Client: My target is a DUF1540 domain-containing protein from unclassified Candidatus Arthromitus, possibly just one domain of it, and my binder is a 94-residue minibinder.

Target sequence: MNGSLSCSANNCVHYTNNMCTANKIHISGLNASITPDTHCSTFQEKNLENTINSLSNLNINGEIKQFFTNSGIVMYPEIECDAKACKFNESGMCSSQSINIIGSDAANSNFTYCNTFCK

Starting binder sequence: QSFFRRIFDRVRRDFSDISEVVGELIYEIFFEKIYKRIEKDANSDDDDDSRAFRAFLRSDEGEQFLERRFRRLIGDLPDFDDDEIEKFARKFQQ

Modelled complex:
């Protein structure tokens, strides 16, 4: 499966260079009708405890694949999504091959948004 | 274990402001978390992919990968004072 996820949530423990190192993420927003109604509930702000705990959700295979890649983002987490109105939601999983999460300087999950959300 | 230690010690030399106590804590936690993840993957797959993954970790490319990963881990830690580190270390050991 080939896909890419870009994320601007630079305060998240899973963030590196506009990529997500998480093995699995969850997008909330059961009744979402627009992008601001969606949030990455896997977001955890950087601190010592959260950084250490984030290692249990590390996408090791994705990081190795990205290590050998000279261009583009190839690291891609498993994406569970509550937003049933999104056309990419297939039985609670995201089917889009290109995902963009915005959340520059987000202090918590509520300031992260799935920019790829589309009815 | 000594392979991971050698790589970590080489990386740590580039971060002169990290105390020996903090360095050992980081190594212990990273080794425990990464080893448990590697063990879990190996137990779930008995196939060519699992063998290739283990062979990669022993290769020159795997060493470079681990070195980059240790550098990122150390570089992502904010400036914590000794009290915060001690609280976390006590919590981890319990």
């Amino acid at each position: 499966m080939n896909g890419s996820l870009s994320c601007s949530a630079n305060n998240c423990v899973h963030y590196t260079n506009n990529m997500c190192t998480a093995n699995k993420i969850h997008i909330s927003g059961l009744n979402a009708s627009i992008t601001p109604d969606t949030h990455c509930s896997t977001f955890q702000e950087k601190n010592l405890e959260n950084t250490i705990n984030s290692l249990s959700n590390l996408n090791i295979n994705g990081e190795i694949k990205q290590f050998f890649t000279n261009s583009g983002i190839v690291m891609y987490p498993e994406i569970e999504c509550d937003a049933k109105a999104c056309k990419f939601n297939e039985s609670g999983m995201c089917s889009s091959q290109s995902i963009n999460i915005i959340g520059s300087d987000a202090a918590n999950s509520n300031f992260t948004y799935c920019n790829t959300f589309c009815k | 274990q000594s392979f991971f230690r050698r790589i970590f010690d080489r990386v740590r030399r580039d971060f002169s402001d990290i105390s020996e106590v903090v360095g050992e804590l980081i190594y212990e936690i990273f080794f425990e978390k990464i080893y448990k993840r590697i063990e879990k993957d190996a137990n779930s797959d008995d196939d060519d992919d699992s063998r290739a993954f283990r062979a990669f970790l022993r290769s020159d490319e795997g060493e470079q990968f681990l070195e980059r990963r240790f550098r990122r881990l150390i570089g992502d830690l904010p400036d914590f004072d000794d009290d915060e580190i001690e609280k976390f270390a006590r919590k981890f050991q319990q």

How does the starting design sit?

Consultant: Every structure and binding effect here is computed, with nothing measured. The binder covers a largely hydrophobic, helical stretch of the target. At one end, binder F53, F56, F65 and R68 gather around target I60, I64, F67 and F68. At the other, binder I29, L77, F80 and F88 meet target L48, T51 and I52. Between them, binder R37 hydrogen-bonds to the backbone of target L58. Salt bridges join binder R69 and R72 to target E63, and binder K91 to target E49. Each round mutates the working design, meaning the best binder so far, and is judged against it.

Client: Do I26L, K40R and F88V together reduce affinity?

Consultant: No, predicted affinity increases, and all three enter the working design. The smaller V88 keeps target L48 and E49 but lets go of I52, while binder F30 gains target L55. Positions 26 and 40 make no steady contact before or after. The binder may settle more comfortably, but no single mutation can take the credit.

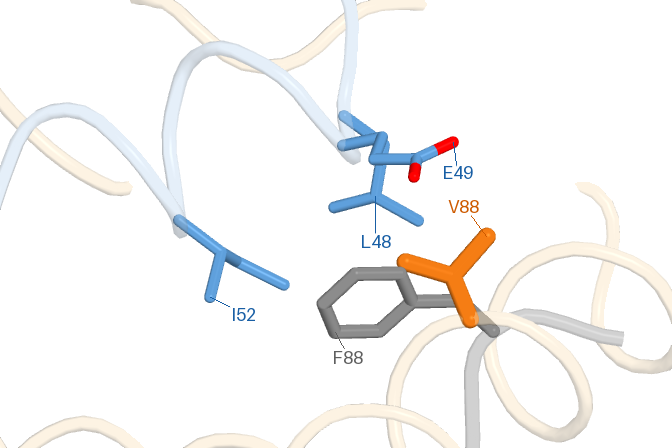
F88V beside target L48, E49 and I52, with the old side chain gray, the new one orange and target residues blue. These views use one predicted model apiece and draw its polar contacts as dashes; the text counts only contacts that most of the models share.

Client: My colleague thinks the R37Q, F56W, F65V variant binds more poorly. Is that true?

Consultant: Yes, it is predicted to bind far more poorly, with no reliable pose. Binder R37 hydrogen-bonds to the target backbone at L55, S56 and L58, while binder F56 and F65 cover target I64, F67 and F68. Disturbing both regions together may be too much.

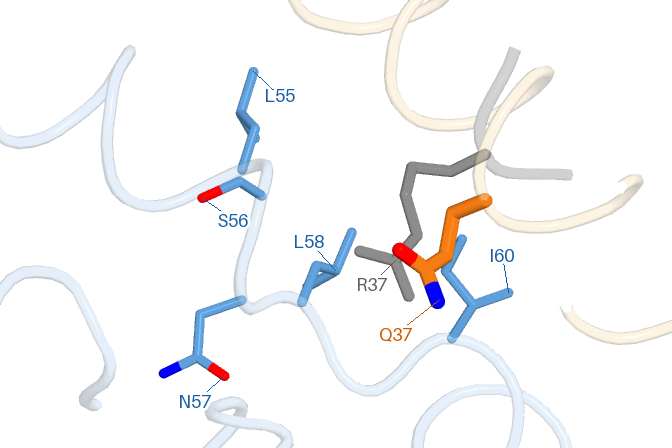
R37Q beside target L55, S56, N57, L58 and I60.

Client: Up, down or flat: how does L77V affect binding?

Consultant: Down, by the prediction. This loop leucine rests against target L48 and T51, whereas valine only grazes L48. Both are hydrophobic, so the loss probably comes from valine's shorter reach.

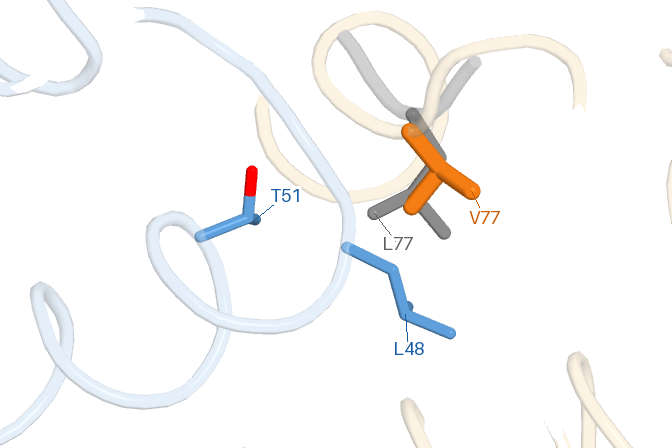
L77V beside target L48 and T51.

Client: Is the I85V variant a tighter or a looser binder?

Consultant: Neither; predicted affinity is about the same, and I85 stays. Its contact from helix 5 to target L48 fades with valine, suggesting that the extra methyl group contributes little.

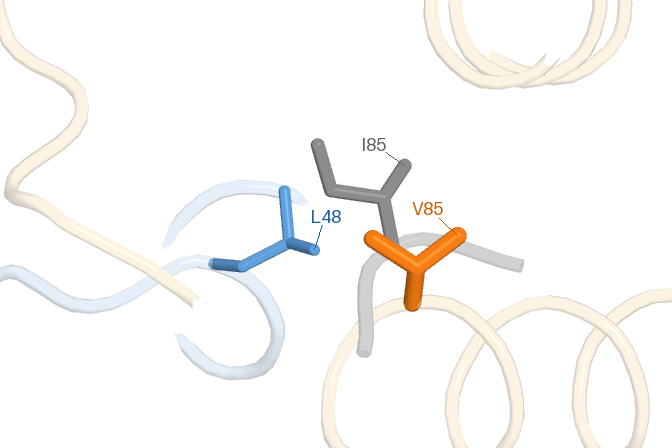
I85V beside target L48.

Client: Does L77A reduce affinity?

Consultant: Yes, modelled affinity falls. Alanine loses the loop's hold on target L48 and T51, and binder F92 leaves target N53. Binder E84 picks up packing and a backbone hydrogen bond with target L48, apparently too little to offset the shortened side chain.

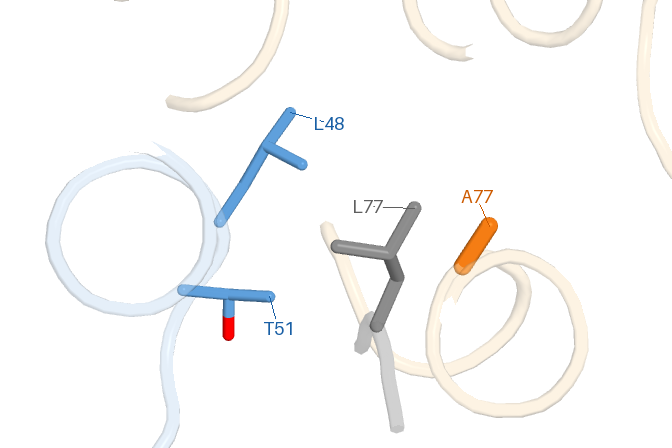
L77A beside target L48 and T51.

Client: My colleague expects weaker binding from R68E, R72K and K91F. Do you agree?

Consultant: Yes, predicted binding is far weaker, and no convincing complex emerges. In the working design, R68 lies against target F67, while R72 and K91 pair with target E63 and E49. Removing positive charge opposite these glutamates is a plausible cause, though the mutations cannot be separated.

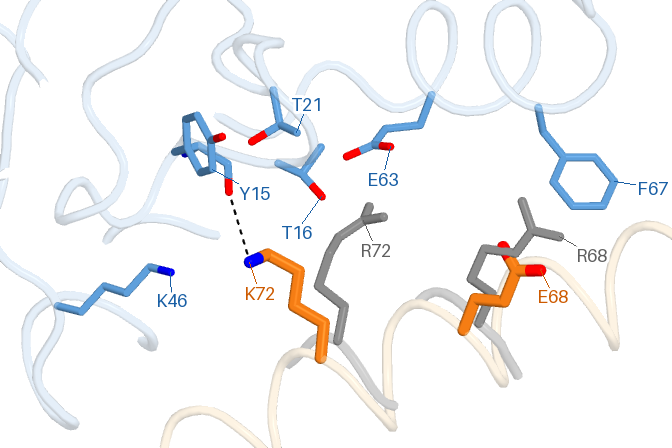
R72K and R68E with target Y15, T16, T21, K46, E63 and F67.

Client: Up, down or flat for F65N, R72E and V88F?

Consultant: Sharply down in the prediction, with the pose uncertain. Polar asparagine replaces a ring that covers target I64 and F67, and glutamate would likely repel target E63. V88F restores the starting residue, and its share is unknown.

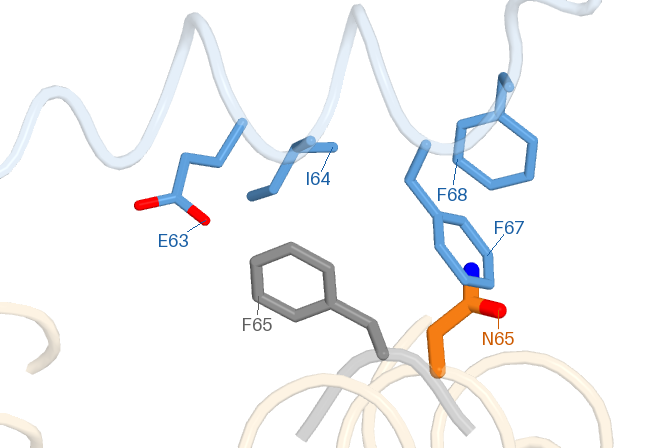
F65N, laid onto the earlier design's pose, beside target E63, I64, F67 and F68.

Client: Tighter or looser with K33Y, F56V and D76W?

Consultant: Looser, as computed, though the new contacts cannot be placed with confidence. Binder K33 leans on target L55, F56 on target I64 and F68, and D76 only brushes target K46. Shrinking F56 could leave hydrophobic surface uncovered, but either new aromatic might also interfere.

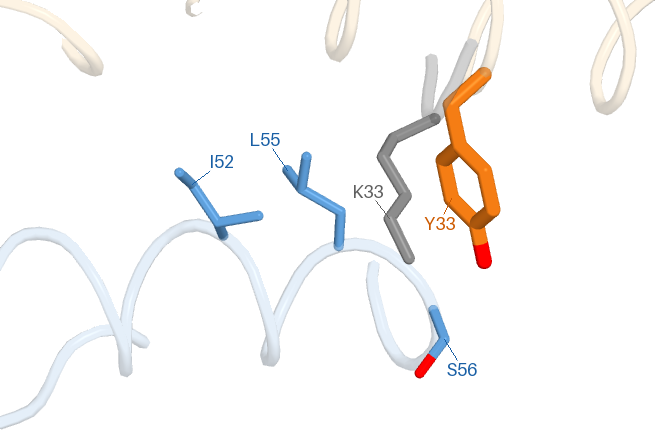
K33Y beside target I52, L55 and S56.

Client: Do F65Y, I85T and F92I lower affinity?

Consultant: Yes, predicted affinity decreases. Binder Y65 gains a hydrogen bond to target E63 but loses target F67. In helix 5, T85 still meets target L48, while I92 gives up target N53. The new hydrogen bond seems not to repay the lost packing and added polarity.

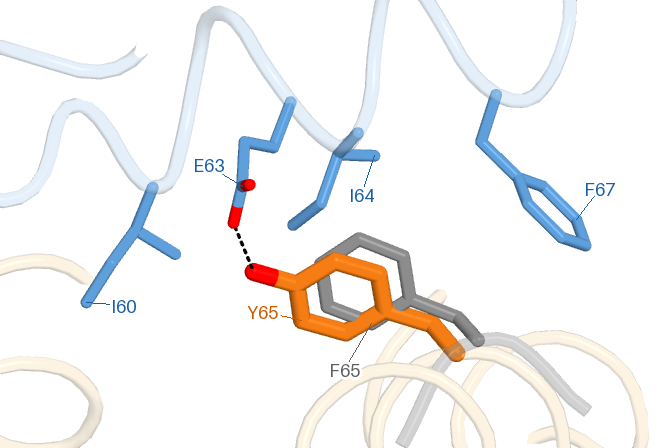
F65Y beside target I60, E63, I64 and F67.

Client: My colleague suspects that D76S, E84D and K91H weaken binding. What is your view?

Consultant: The prediction agrees, by a wide margin, and offers no dependable pose. Binder D76 and E84 hardly reach the target, whereas K91 forms a salt bridge with target E49. Histidine, shorter and mostly neutral, is a natural suspect, but this round does not isolate it.

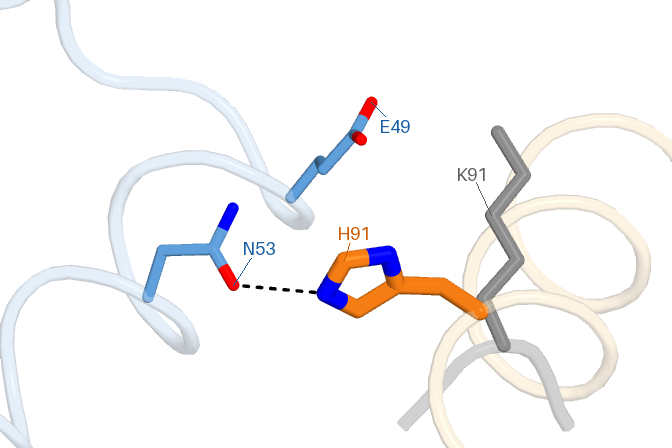
K91H beside target E49 and N53.

Client: Does binding go up, go down or stay flat with D81S?

Consultant: Flat, as modelled, so D81 stays. Neither aspartate nor serine makes lasting contact with the target from this loop position.

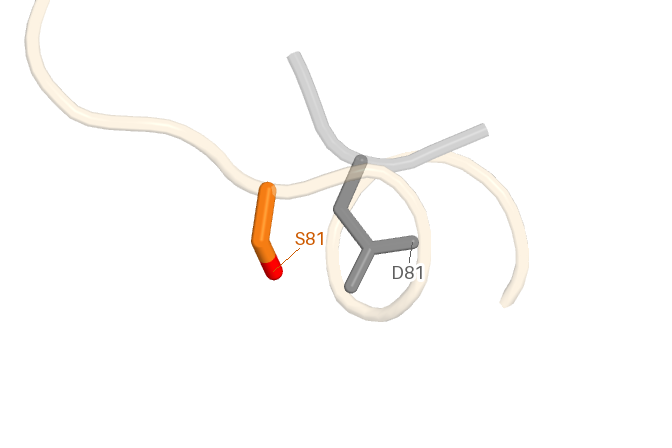
D81S, with no target residue close enough to draw.

Client: Is the R69L variant tighter or looser than the working design?

Consultant: Much tighter, by the prediction, and it becomes the working design. This helix 4 position loses its salt bridge to target E63 but still lies against target L58 and E63. Leucine probably suits the hydrophobic L58 better, while binder R72 continues to pair with the glutamate. Contacts shift farther away too: binder P78 gains target T51 and V88 gains target I52, while L77 eases off target L48 and F92 leaves target I52 and N53.

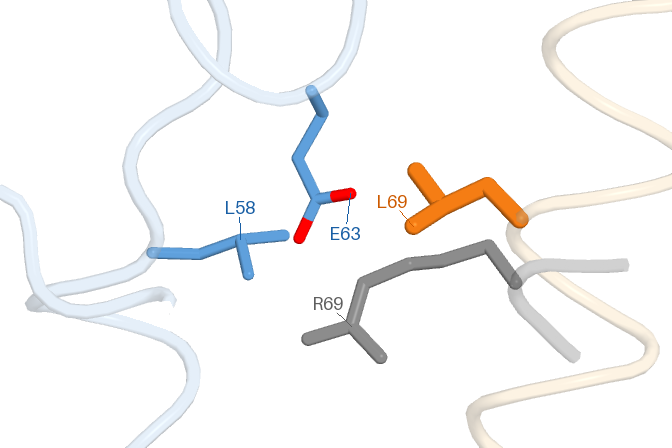
R69L beside target L58 and E63.

Client: Do F65I, L73F and E84V reduce affinity?

Consultant: Yes, computed affinity drops. Binder I65 keeps target I64 and F67 but loses E63. Binder F73 reaches beyond target L55 to T51 and I52, and position 84 remains marginal. Meanwhile binder I29 loses target I52, and K33 and R37 lose hydrogen bonds to target S56 and L55, respectively. Despite some gains elsewhere, the repacking may displace helix 2.

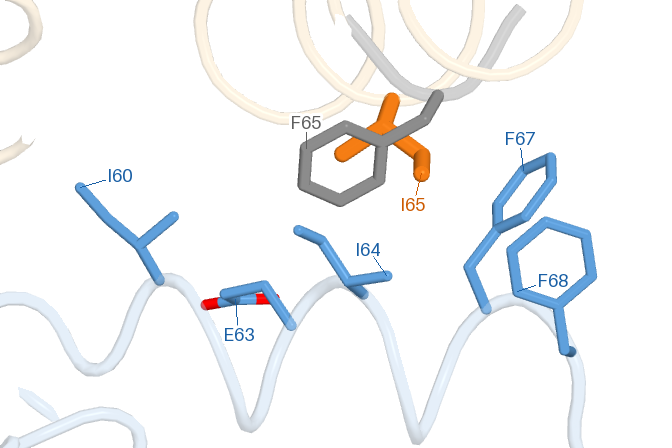
F65I beside target I60, E63, I64, F67 and F68.

Client: Is my colleague justified in thinking the I34Y, F80W, K91Y variant binds more poorly?

Consultant: Yes, far more poorly in the prediction. Binder Y34 adds target I60 to its contact with L58, and W80 stays on target L48. However, Y91 loses the salt bridge to target E49, and the same K33 and R37 hydrogen bonds disappear. Larger rings appear to be a poor trade for those polar links.

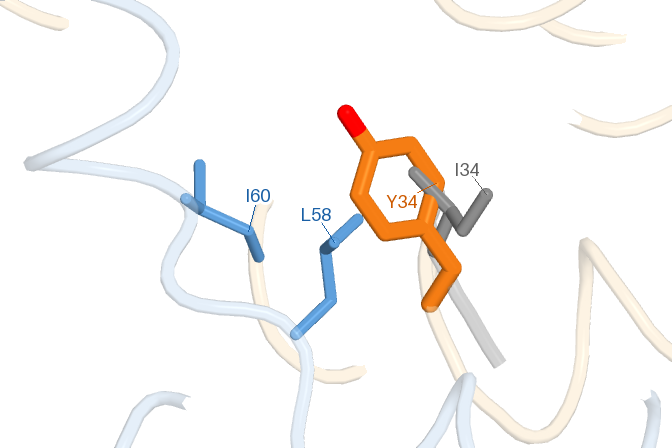
I34Y beside target L58 and I60.

Client: Up, down or flat for L77V, now that L69 is present?

Consultant: Down again, as predicted. Here leucine only skims target L48 and T51, and valine skims L48 alone, but neighbouring binder P78 loses target T51. Leucine may therefore help position the loop.

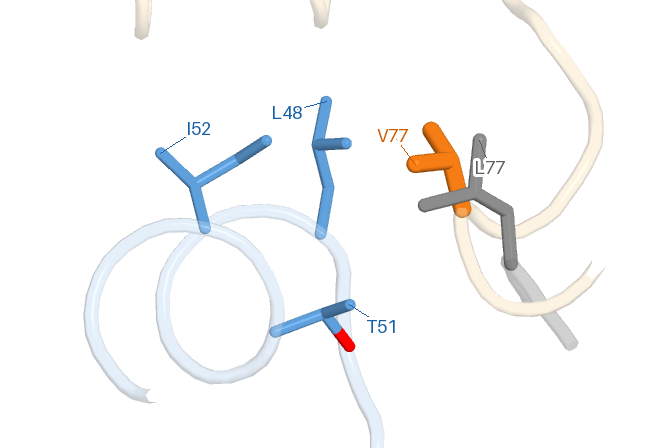
L77V beside target L48, T51 and I52.

Client: Tighter or looser with D41Q?

Consultant: Neither; expected affinity is comparable, and D41 stays. Glutamine hydrogen-bonds from helix 2 to target N61, where aspartate has no steady contact. Such a bond may merely replace one with water.

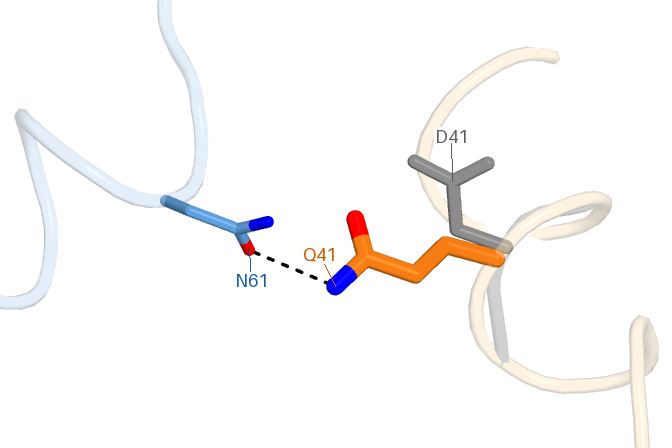
D41Q beside target N61.

Client: Does D48R in the binder reduce affinity?

Consultant: No, predicted affinity holds steady, and the mutation is not kept. Neither residue engages the target from this helix 3 position, which probably explains why the charge reversal is tolerated.

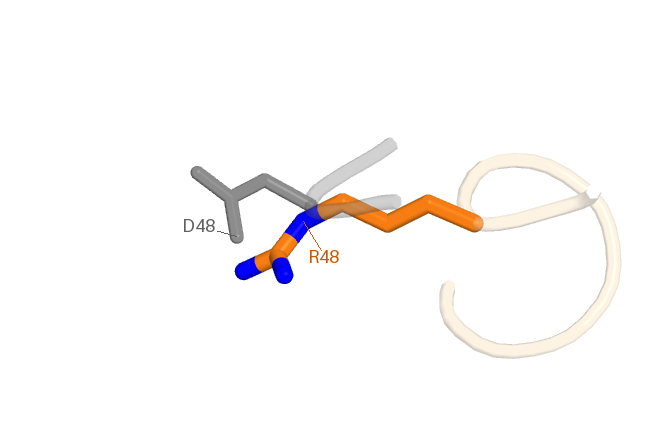
D48R, with the old binder laid onto the new pose and no target residue close enough to draw.

Client: Which design comes out best overall?

Consultant: The one carrying I26L, K40R, R69L and F88V. It is predicted to bind far better than the start, with a confidently modelled interface.

Its sequence: QSFFRRIFDRVRRDFSDISEVVGELLYEIFFEKIYKRIERDANSDDDDDSRAFRAFLRSDEGEQFLERLFRRLIGDLPDFDDDEIEKVARKFQQ

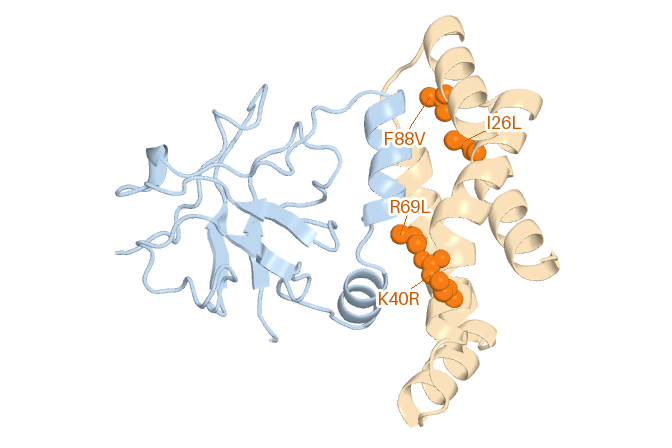
The whole final complex, with the target pale blue, the binder pale orange and side chains that differ from the start as orange spheres.

Client: So what does this target want from a binder?

Consultant: The predictions favor well-fitted hydrophobic cover, secured by polar anchors. The clearest gain is leucine at binder position 69, against target L58 and E63. Binder position 77 also favors leucine over valine or alanine, near target L48 and T51.

The remaining evidence comes from combined mutations and is less certain. It favors phenylalanines at binder positions 56 and 65 over target I64, F67 and F68, and accepts a compact valine at 88. It also supports keeping binder R37 for the target backbone, K33 for target S56, and positive R72 and K91 opposite target E63 and E49.

The predictions argue against shortening L77, making position 65 smaller or more polar, removing the charge at 72 or 91, or adding bulk at the expense of helix 2's hydrogen bonds. The single mutations at binder positions 41, 48, 81 and 85 are tolerated but bring no predicted gain.